Engineering a helical minibinder against a DUF2190 protein

The surface that the binder covers on its target, a DUF2190 domain-containing protein from Actinomycetes, is built mostly from loops, with some helical residues alongside. It mixes small polar side chains with methionines, other nonpolar groups and a few charges. The binder is an acidic, helical protein of 87 residues. Every structure and every effect on binding described here is computed rather than measured.

Target sequence: MFRNIVGVENGRQIVVMDSMSQIERSDRDRIVVAASNGGQESGRMAIGTGCALAVLNDAGIGKDNAGIIGIVRMGDAGLAGVAVSHDSAEISNGMDMWHNGTVSYVNEPAASAGIRVGDNVRTCVSAFAVCFPVGPMSASESSS

Starting binder: MTLKEVFEDFFEEFIEDYDEDDIKEIIKFDLVDLFIGYGLKNGYKEIVEELIYSERDFYDFLDDYSDSYEDIYDKFEEFLDEFEERR

Co-folded model of the target and the binder:
């Protein structure tokens, strides 16, 4: 399965992966673009890892918002999350999501970063990184 | 086609793409998600969308049986049969 760091914007690394199950401890404070549904398990993994933003697939949203409920729960925990439309990007294909995904759902922390429904994934990532940059060489003492 | 028949076609492609070691690490989350993606791509959207709703039940099911390819295949088919009957 594919996983790679595809860029850095304002000091924030962006990792693209075919599945949210590939998330690693090293993805803490990264922008994660994962081609998995935004259900409860993806939300749990994002919260447990502490990524800065998770971009997931809405999987058609489903009954009782099942395809995005994990993103809602991320928002309750203060973690920025968005979903792309399943019509715009294929589940299990992270690079398709990175290149072609169109945001279909935005939780409150992500909205605070200026992310809006209709944004493409790259716009979404750039907006977040501009709003919440990581200073150059702000190692473990980034003033927190 | 039945959901089970769709899964059989999916699983044949799936085992060609993933090493057994990878499957041990990721199969319990990825199997459901990969099957949903397969169904969306191949015109089974209405069937696979409902699996997201039952995803938690399947993860709980897999925690008991995550050691074997054949066990996971058979158990997932059993899960799909139960899912179809509840529809």
């Amino acid at each position: 399965m594919f996983r790679n760091i595809v860029g850095v914007e304002n000091g924030r690394q962006i990792v693209v992966m075919d599945s949210m199950s590939q998330i690693e401890r090293s993805d803490r404070d990264r922008i994660v673009v994962a081609a998995s549904n935004g259900g409860q398990e993806s939300g749990r993994m994002a919260i447990g890892t502490g990524c800065a933003l998770a971009v997931l697939n809405d999987a058609g949203i489903g009954k009782d918002n099942a395809g995005i409920i994990g993103i809602v729960r991320m928002g309750d925990a203060g973690l920025a999350g968005v979903a792309v439309s399943h019509d715009s990007a294929e589940i299990s294909n992270g690079m398709d999501m990175w290149h072609n995904g169109t945001v279909s759902y935005v939780n409150e922390p992500a909205a605070s970063a200026g992310i809006r429904v209709g944004d493409n994934v790259r716009t979404c990532v750039s907006a977040f990184a501009v709003c919440f940059p990581v200073g150059p060489m702000s190692a473990s003492e980034s003033s927190s | 086609m039945t959901l089970k028949e769709v899964f059989e076609d999916f699983f044949e492609e799936f085992i060609e793409d993933y090493d057994e070691d990878d499957i041990k690490e990721i199969i319990k989350f990825d199997l459901v998600d990969l099957f949903i993606g397969y169904g969306l791509k191949n015109g089974y959207k209405e069937i696979v969308e409902e699996l997201i709703y039952s995803e938690r039940d399947f993860y709980d099911f897999l925690d008991d049986y995550s050691d074997s390819y054949e066990d996971i295949y058979d158990k997932f088919e059993e899960f799909l049969d139960e899912f179809e009957e509840r529809r």

Each mutant is made from the best design so far and compared with it. Initially that is the starting binder, which cannot be placed reliably on the target.

The first mutant, F29W with L40Y, weakens predicted affinity. Both substitutions put larger aromatic side chains on binder helix 3. Neither parent nor mutant has a dependable position on the target, so no contacts can explain the loss.

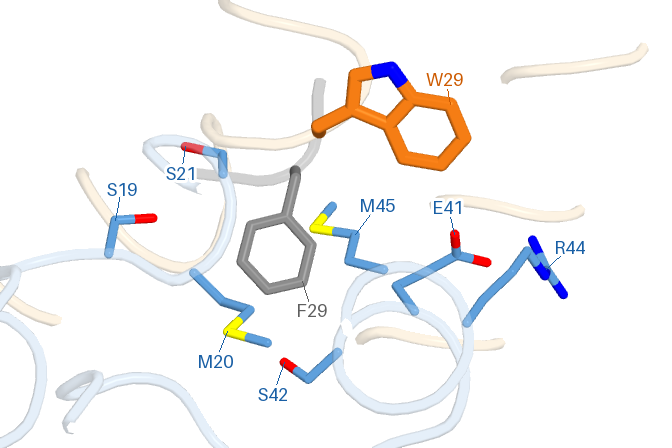
F29W is shown with target M20, S21, E41 and M45, with the old side chain gray, the new one orange and target residues blue. Only one of the repeated predictions is pictured each time, with dashes for its possible hydrogen bonds; the discussion ignores those that don't recur across predictions.

With I36D and Y53P, computed affinity worsens. Binder helix 3 trades a hydrophobic residue for an acid, and helix 4 receives a proline, which lacks the backbone NH needed for helical hydrogen bonding. Either could disturb the fold, but the binding geometry remains uncertain.

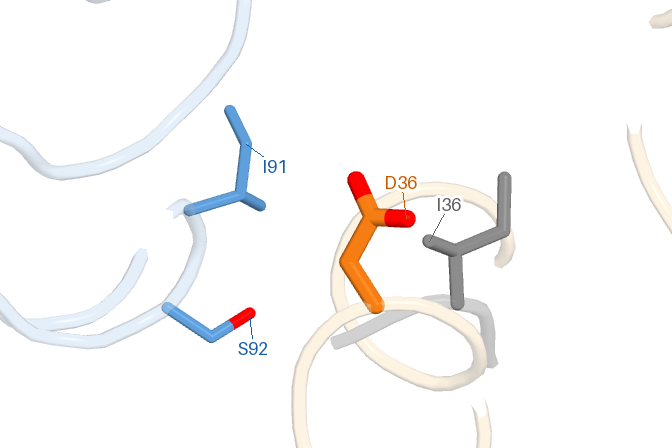
I36D is shown with target I91 and S92.

Given D33T and I52W, affinity will probably decrease. The binder loses a negative charge from helix 3 and gains a bulky ring on helix 4. Again the complex is too uncertain to supply a reason.

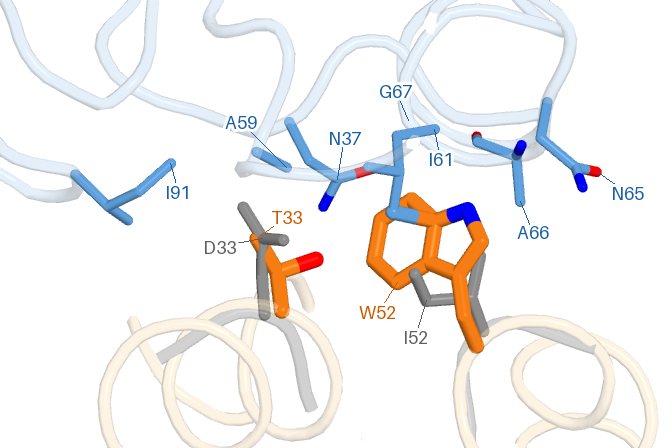
I52W and D33T appear with target N37, A59, A66 and I91.

The L34F, L40K, E55P mutant is predicted to underperform the starting binder. It also lacks a reliable placement. A lysine in place of a nonpolar leucine and a proline within helix 4 are both plausible liabilities.

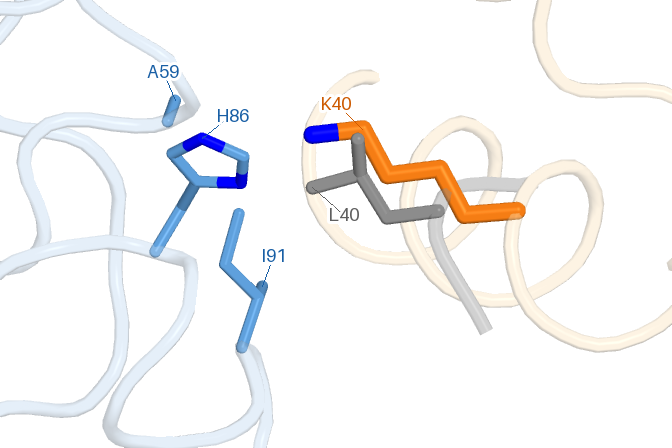
L40K is drawn with target A59, H86 and I91.

The pair K4R and E25R improves predicted affinity. These positions, in binder helices 1 and 2, make no lasting contact with the target in the mutant, so the benefit is presumably indirect, perhaps through reducing the binder's excess negative charge. Both substitutions are carried forward. The new best design so far has a defined placement, with helices 3 and 4 against the target.

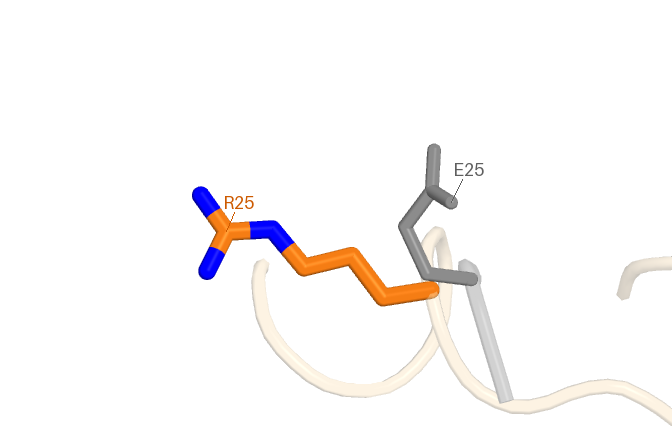
E25R is shown, with no target residue near enough to draw.

With F29N, L40V, I52F and Y53M, computed affinity worsens greatly. In the parent, binder F29 nestles among target M20, S21, S36, E41 and M45. Binder L40 rests on target A59 and H86, I52 on target A59 and A66, and Y53 on target D64. The mutant can no longer be placed reliably. A small polar asparagine is probably a poor substitute for a ring between methionines, although all four changes may contribute.

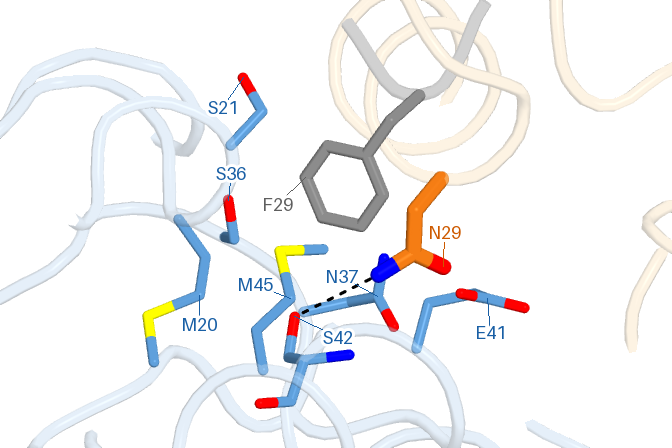
F29N appears with target M20, S21, S36, E41 and M45.

Given D33P, K45Q and R56H, affinity will probably decrease sharply. Binder D33, in helix 3, hydrogen bonds to target S36 and N37, including the N37 backbone. On helix 4, binder K45 lies against target G60 and H86, and binder R56 forms a salt bridge with target E41. The mutant has no trustworthy binding geometry. Proline cannot replace the aspartate's hydrogen bonds and may also bend the helix.

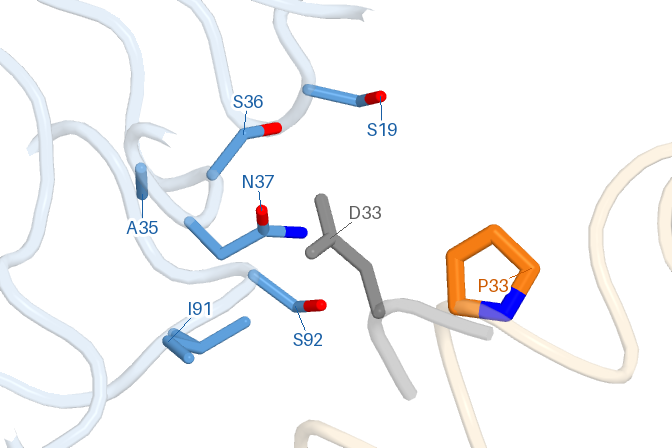
D33P is shown with target S36, N37, I91 and S92.

The V32L, E50F, D57E, E78D mutant is predicted to outperform the best design so far by a wide margin. None of these positions, spread over binder helices 3, 4 and 5, holds a contact with the target before or after. Elsewhere, binder E49 gains packing against target K63 and binder I52 against target G67, while binder R56 is no longer close to the like charge of target R44. Helix 4 may be better seated, but no single substitution can be credited. All four are kept.

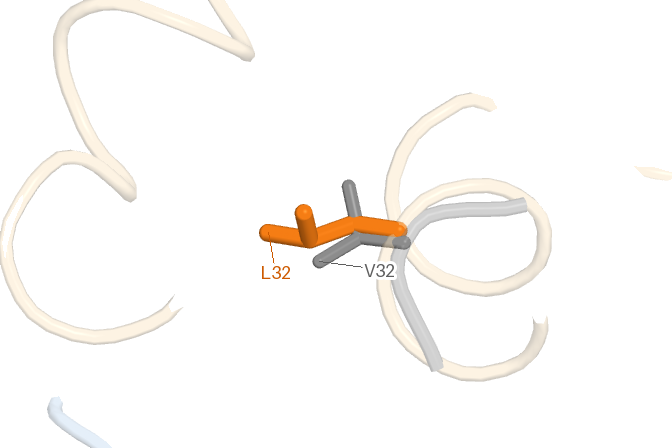
V32L is shown, with no target residue within drawing range.

The combination R25V, D30N and D33F greatly weakens predicted affinity. In the parent, binder R25 only grazes target M1, whereas binder D30 lies against M1 and hydrogen bonds to target S19 and S21. The mutant's placement is uncertain. Carboxylates are good acceptors for serine hydroxyls, so removing both D30 and D33 probably undermines a polar anchor on helix 3.

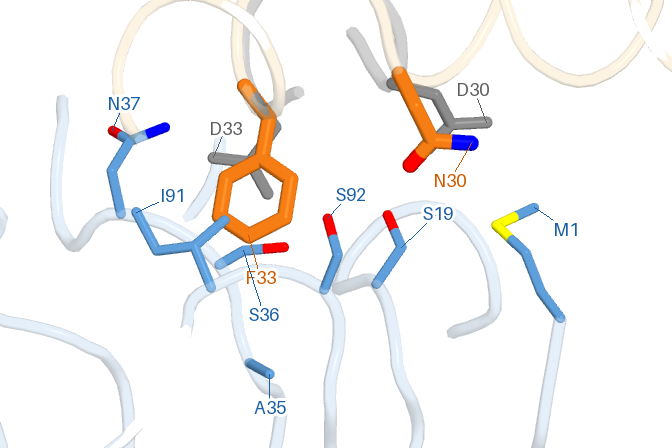
D33F and D30N are drawn with target M1, S19, S36 and N37.

With F29N, D33S and E49Y, computed affinity worsens greatly. Here the mutant's contacts can be examined. Binder N29 merely brushes target S21, giving up the phenylalanine's broad packing. Binder S33 hydrogen bonds to target S92 instead of S36 and N37. Binder Y49 still lies against target K63 but loses the glutamate's hydrogen bond to that residue's backbone. The smaller side chains at 29 and 33 seem unable to reach the original partners.

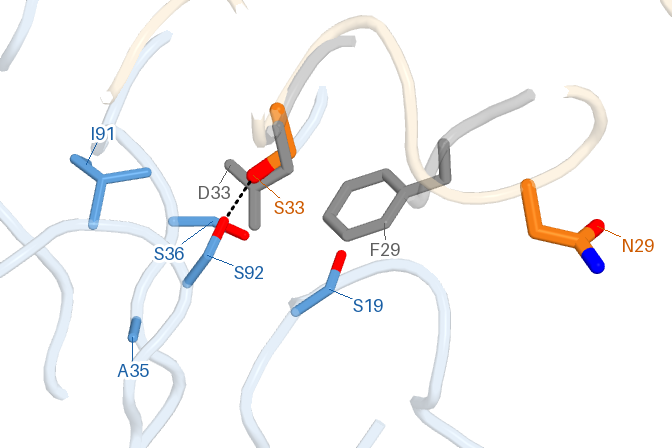
F29N and D33S appear with target S19, S36, I91 and S92.

Given V6K, S54V and F61Y, affinity will probably increase substantially. Binder position 6 is in helix 1, the others are in helix 4, and none engages the target steadily in either design. However, binder I36 now presses against target N37 and I91, and binder E55 gains a hydrogen bond to N37. In exchange, binder L40 leaves target I91, and binder E49 loses contact with target G62 and the K63 backbone. The substitutions may adjust how the helices sit together. All three enter the best design so far.

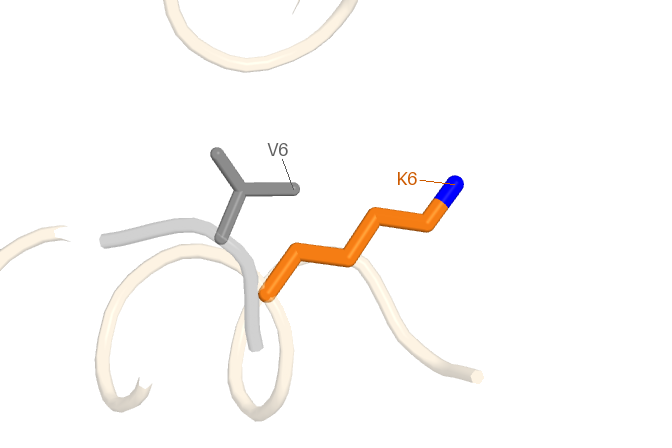
V6K is shown, with no target residue close enough to include.

The D30H, D33S, K41R mutant is predicted to fall far below the best design so far. It replaces both hydrogen-bonding aspartates of binder helix 3, along with the lysine that forms a salt bridge to target E90, and no dependable complex results. Since arginine preserves the positive charge, the missing aspartates are the likelier cause.

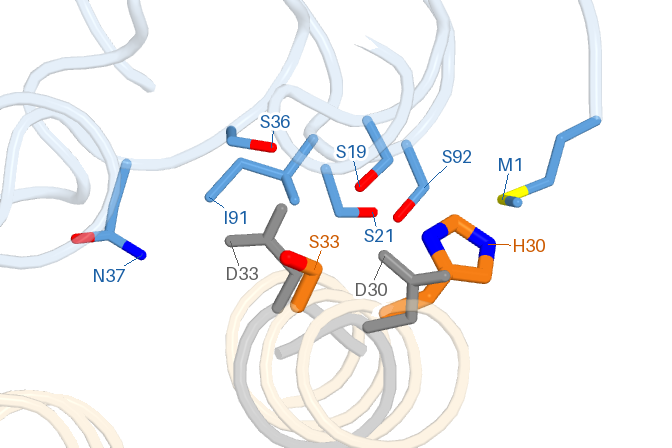
D33S and D30H are shown with target S19, S21, S36 and N37.

The set L40H, V48W and I52Y greatly weakens predicted affinity. Binder H40 retains the leucine's neighbors, target A59 and H86, and binder W48 only skims A59, as valine does. Binder Y52 loses the isoleucine's contact with target A66, while binder E55 parts from target N37 and E41. The added bulk may keep helix 4 from lying close to the target's small loop residues.

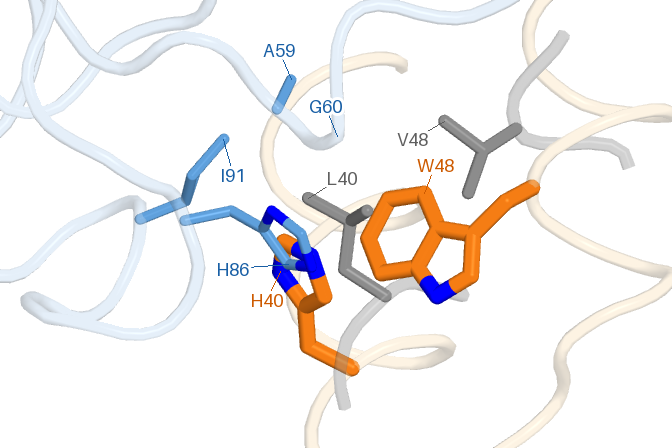
L40H and V48W appear with target A59, G60, H86 and I91.

With L34F, G37P, I52N and R56D, computed affinity worsens sharply. In the parent, binder L34 and G37 lightly touch target S92 and I91, respectively. Binder I52 rests on target A66, and binder R56 meets target Q40 through packing and a backbone hydrogen bond. The mutant has no reliable placement. Proline within helix 3, lost hydrophobic surface and charge reversal could each contribute.

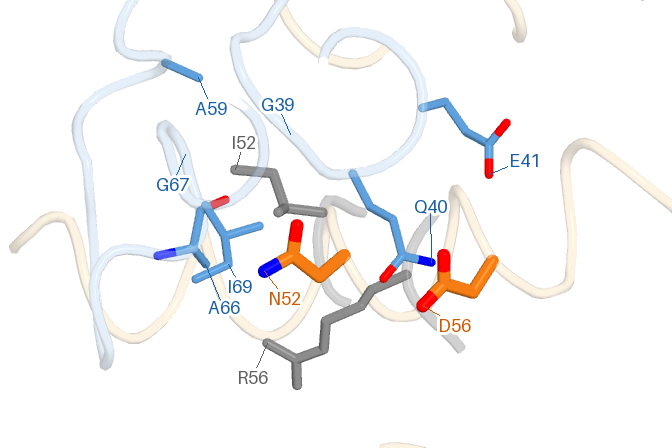
I52N and R56D are drawn with target Q40, E41, A59 and A66.

Given I23L, I27T, F58S and D63Y, affinity will probably decrease. Of the original binder residues, only I27 reaches the target, glancing off S21, and threonine loses that touch. The new Y63, in a binder loop, hydrogen bonds to target E41 and lies against target M45, while binder E55 shifts from target N37 and E41 to G39 and Q40. New contacts thus need not bring a net gain. Replacing the nonpolar I27 and F58 may cost the binder internal packing.

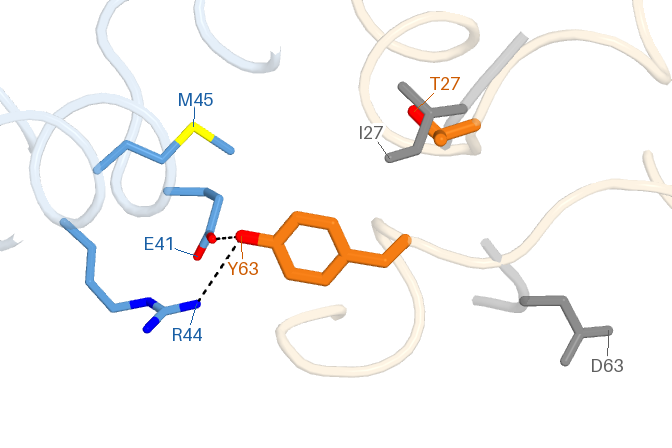
D63Y and I27T are shown with target E41, R44 and M45.

The D33I, K41H, V48I mutant is expected to bind far less well than the best design so far, and its position on the target is unresolved. Binder V48 has only a marginal contact to lose, with target A59. The likelier problems are that isoleucine cannot supply side-chain hydrogen bonds to target S36 and N37, and that a mostly neutral histidine is a weak partner for target E90.

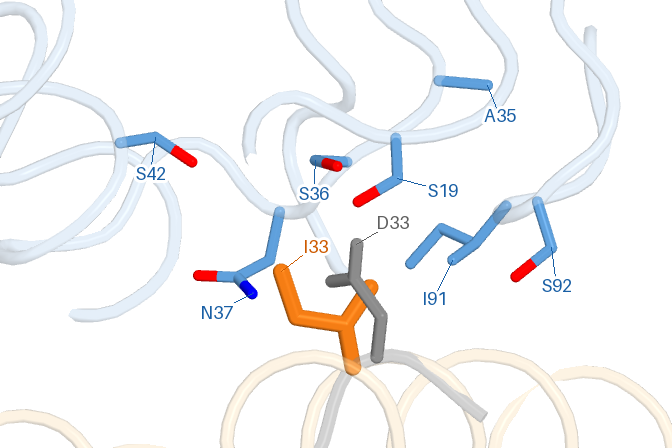
D33I appears with target S36, N37, I91 and S92.

The combination F29Y, G39A, V54S and E55Q greatly weakens predicted affinity. Binder Y29 keeps the phenylalanine's packing and adds hydrogen bonds to target S36 and S42. Binder Q55 still bonds to target N37 but leaves target E41, and binder positions 39 and 54 have no steady contacts. Elsewhere, binder E49 approaches the like charge of target D64, and binder R56 loses its backbone hydrogen bond to target Q40. These shifts, the cost of burying a hydroxyl or the reversal of S54V might be responsible.

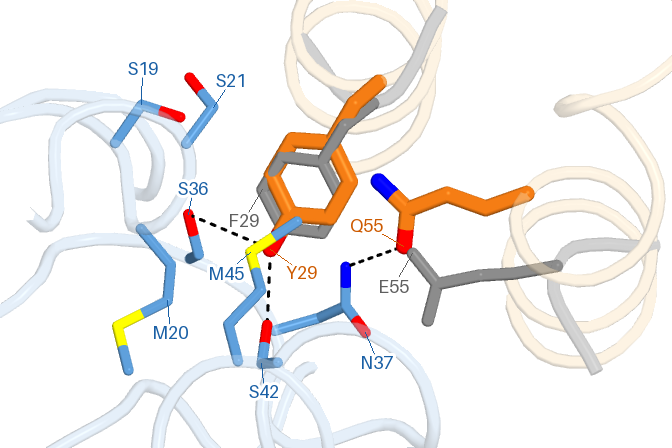
F29Y and E55Q are drawn with target M20, S36, N37, S42 and M45.

With G39A and F79L, computed affinity is roughly maintained. Neither position, in binder helices 3 and 5, holds a target contact before or after. This suggests that G39A alone does not explain the preceding mutant's loss. Neither substitution is adopted.

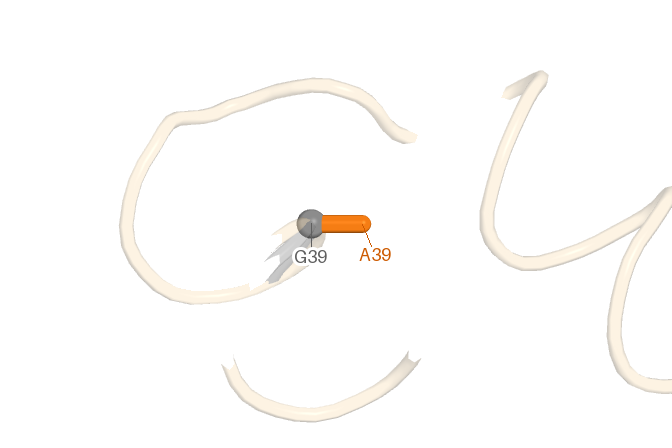
G39A is shown, with no target residue near enough to draw.

The overall best design is therefore the one completed by V6K, S54V and F61Y, which also carries K4R, E25R, V32L, E50F, D57E and E78D. It is predicted to bind far better than the starting binder, and its interface is modelled with confidence.

Final binder: MTLREKFEDFFEEFIEDYDEDDIKRIIKFDLLDLFIGYGLKNGYKEIVEFLIYVEREFYDYLDDYSDSYEDIYDKFEDFLDEFEERR

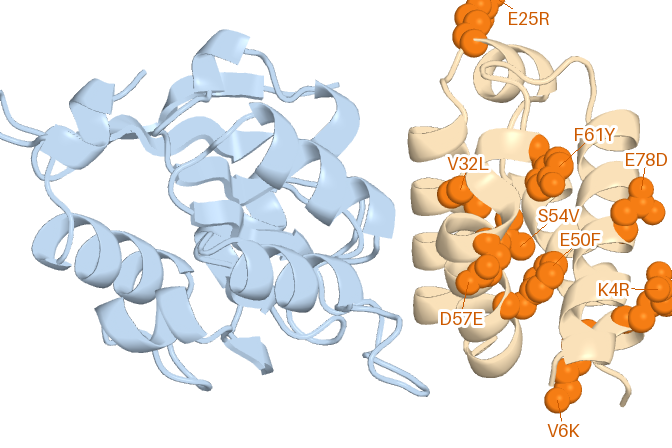
The whole final complex shows the target in pale blue and the binder in pale orange, with side chains that differ from the start as orange spheres.

The predictions favor a binder that lays helix 3 across this surface with both nonpolar and charged side chains. Phenylalanine at 29 fits against target M20 and M45. Aspartate at 30 bonds to target S19 and S21, and aspartate at 33 to target S36 and N37. Isoleucine at 36 covers target N37 and I91, leucine at 40 meets target A59 and H86, and lysine at 41 pairs with target E90. Helix 4 adds an isoleucine at 52 against target A66, a glutamate at 55 bonded to target N37, an arginine at 56 along target Q40 and a tyrosine at 59 against target E41.

Because every mutant combines substitutions, the preferences at single positions remain inferences. Still, the predictions argue against replacing either aspartate, changing F29 or L40, putting aromatic or polar residues at 52, or introducing proline into the two contacting helices. They favor keeping the contact residues as they are and refining the positions that surround and support them.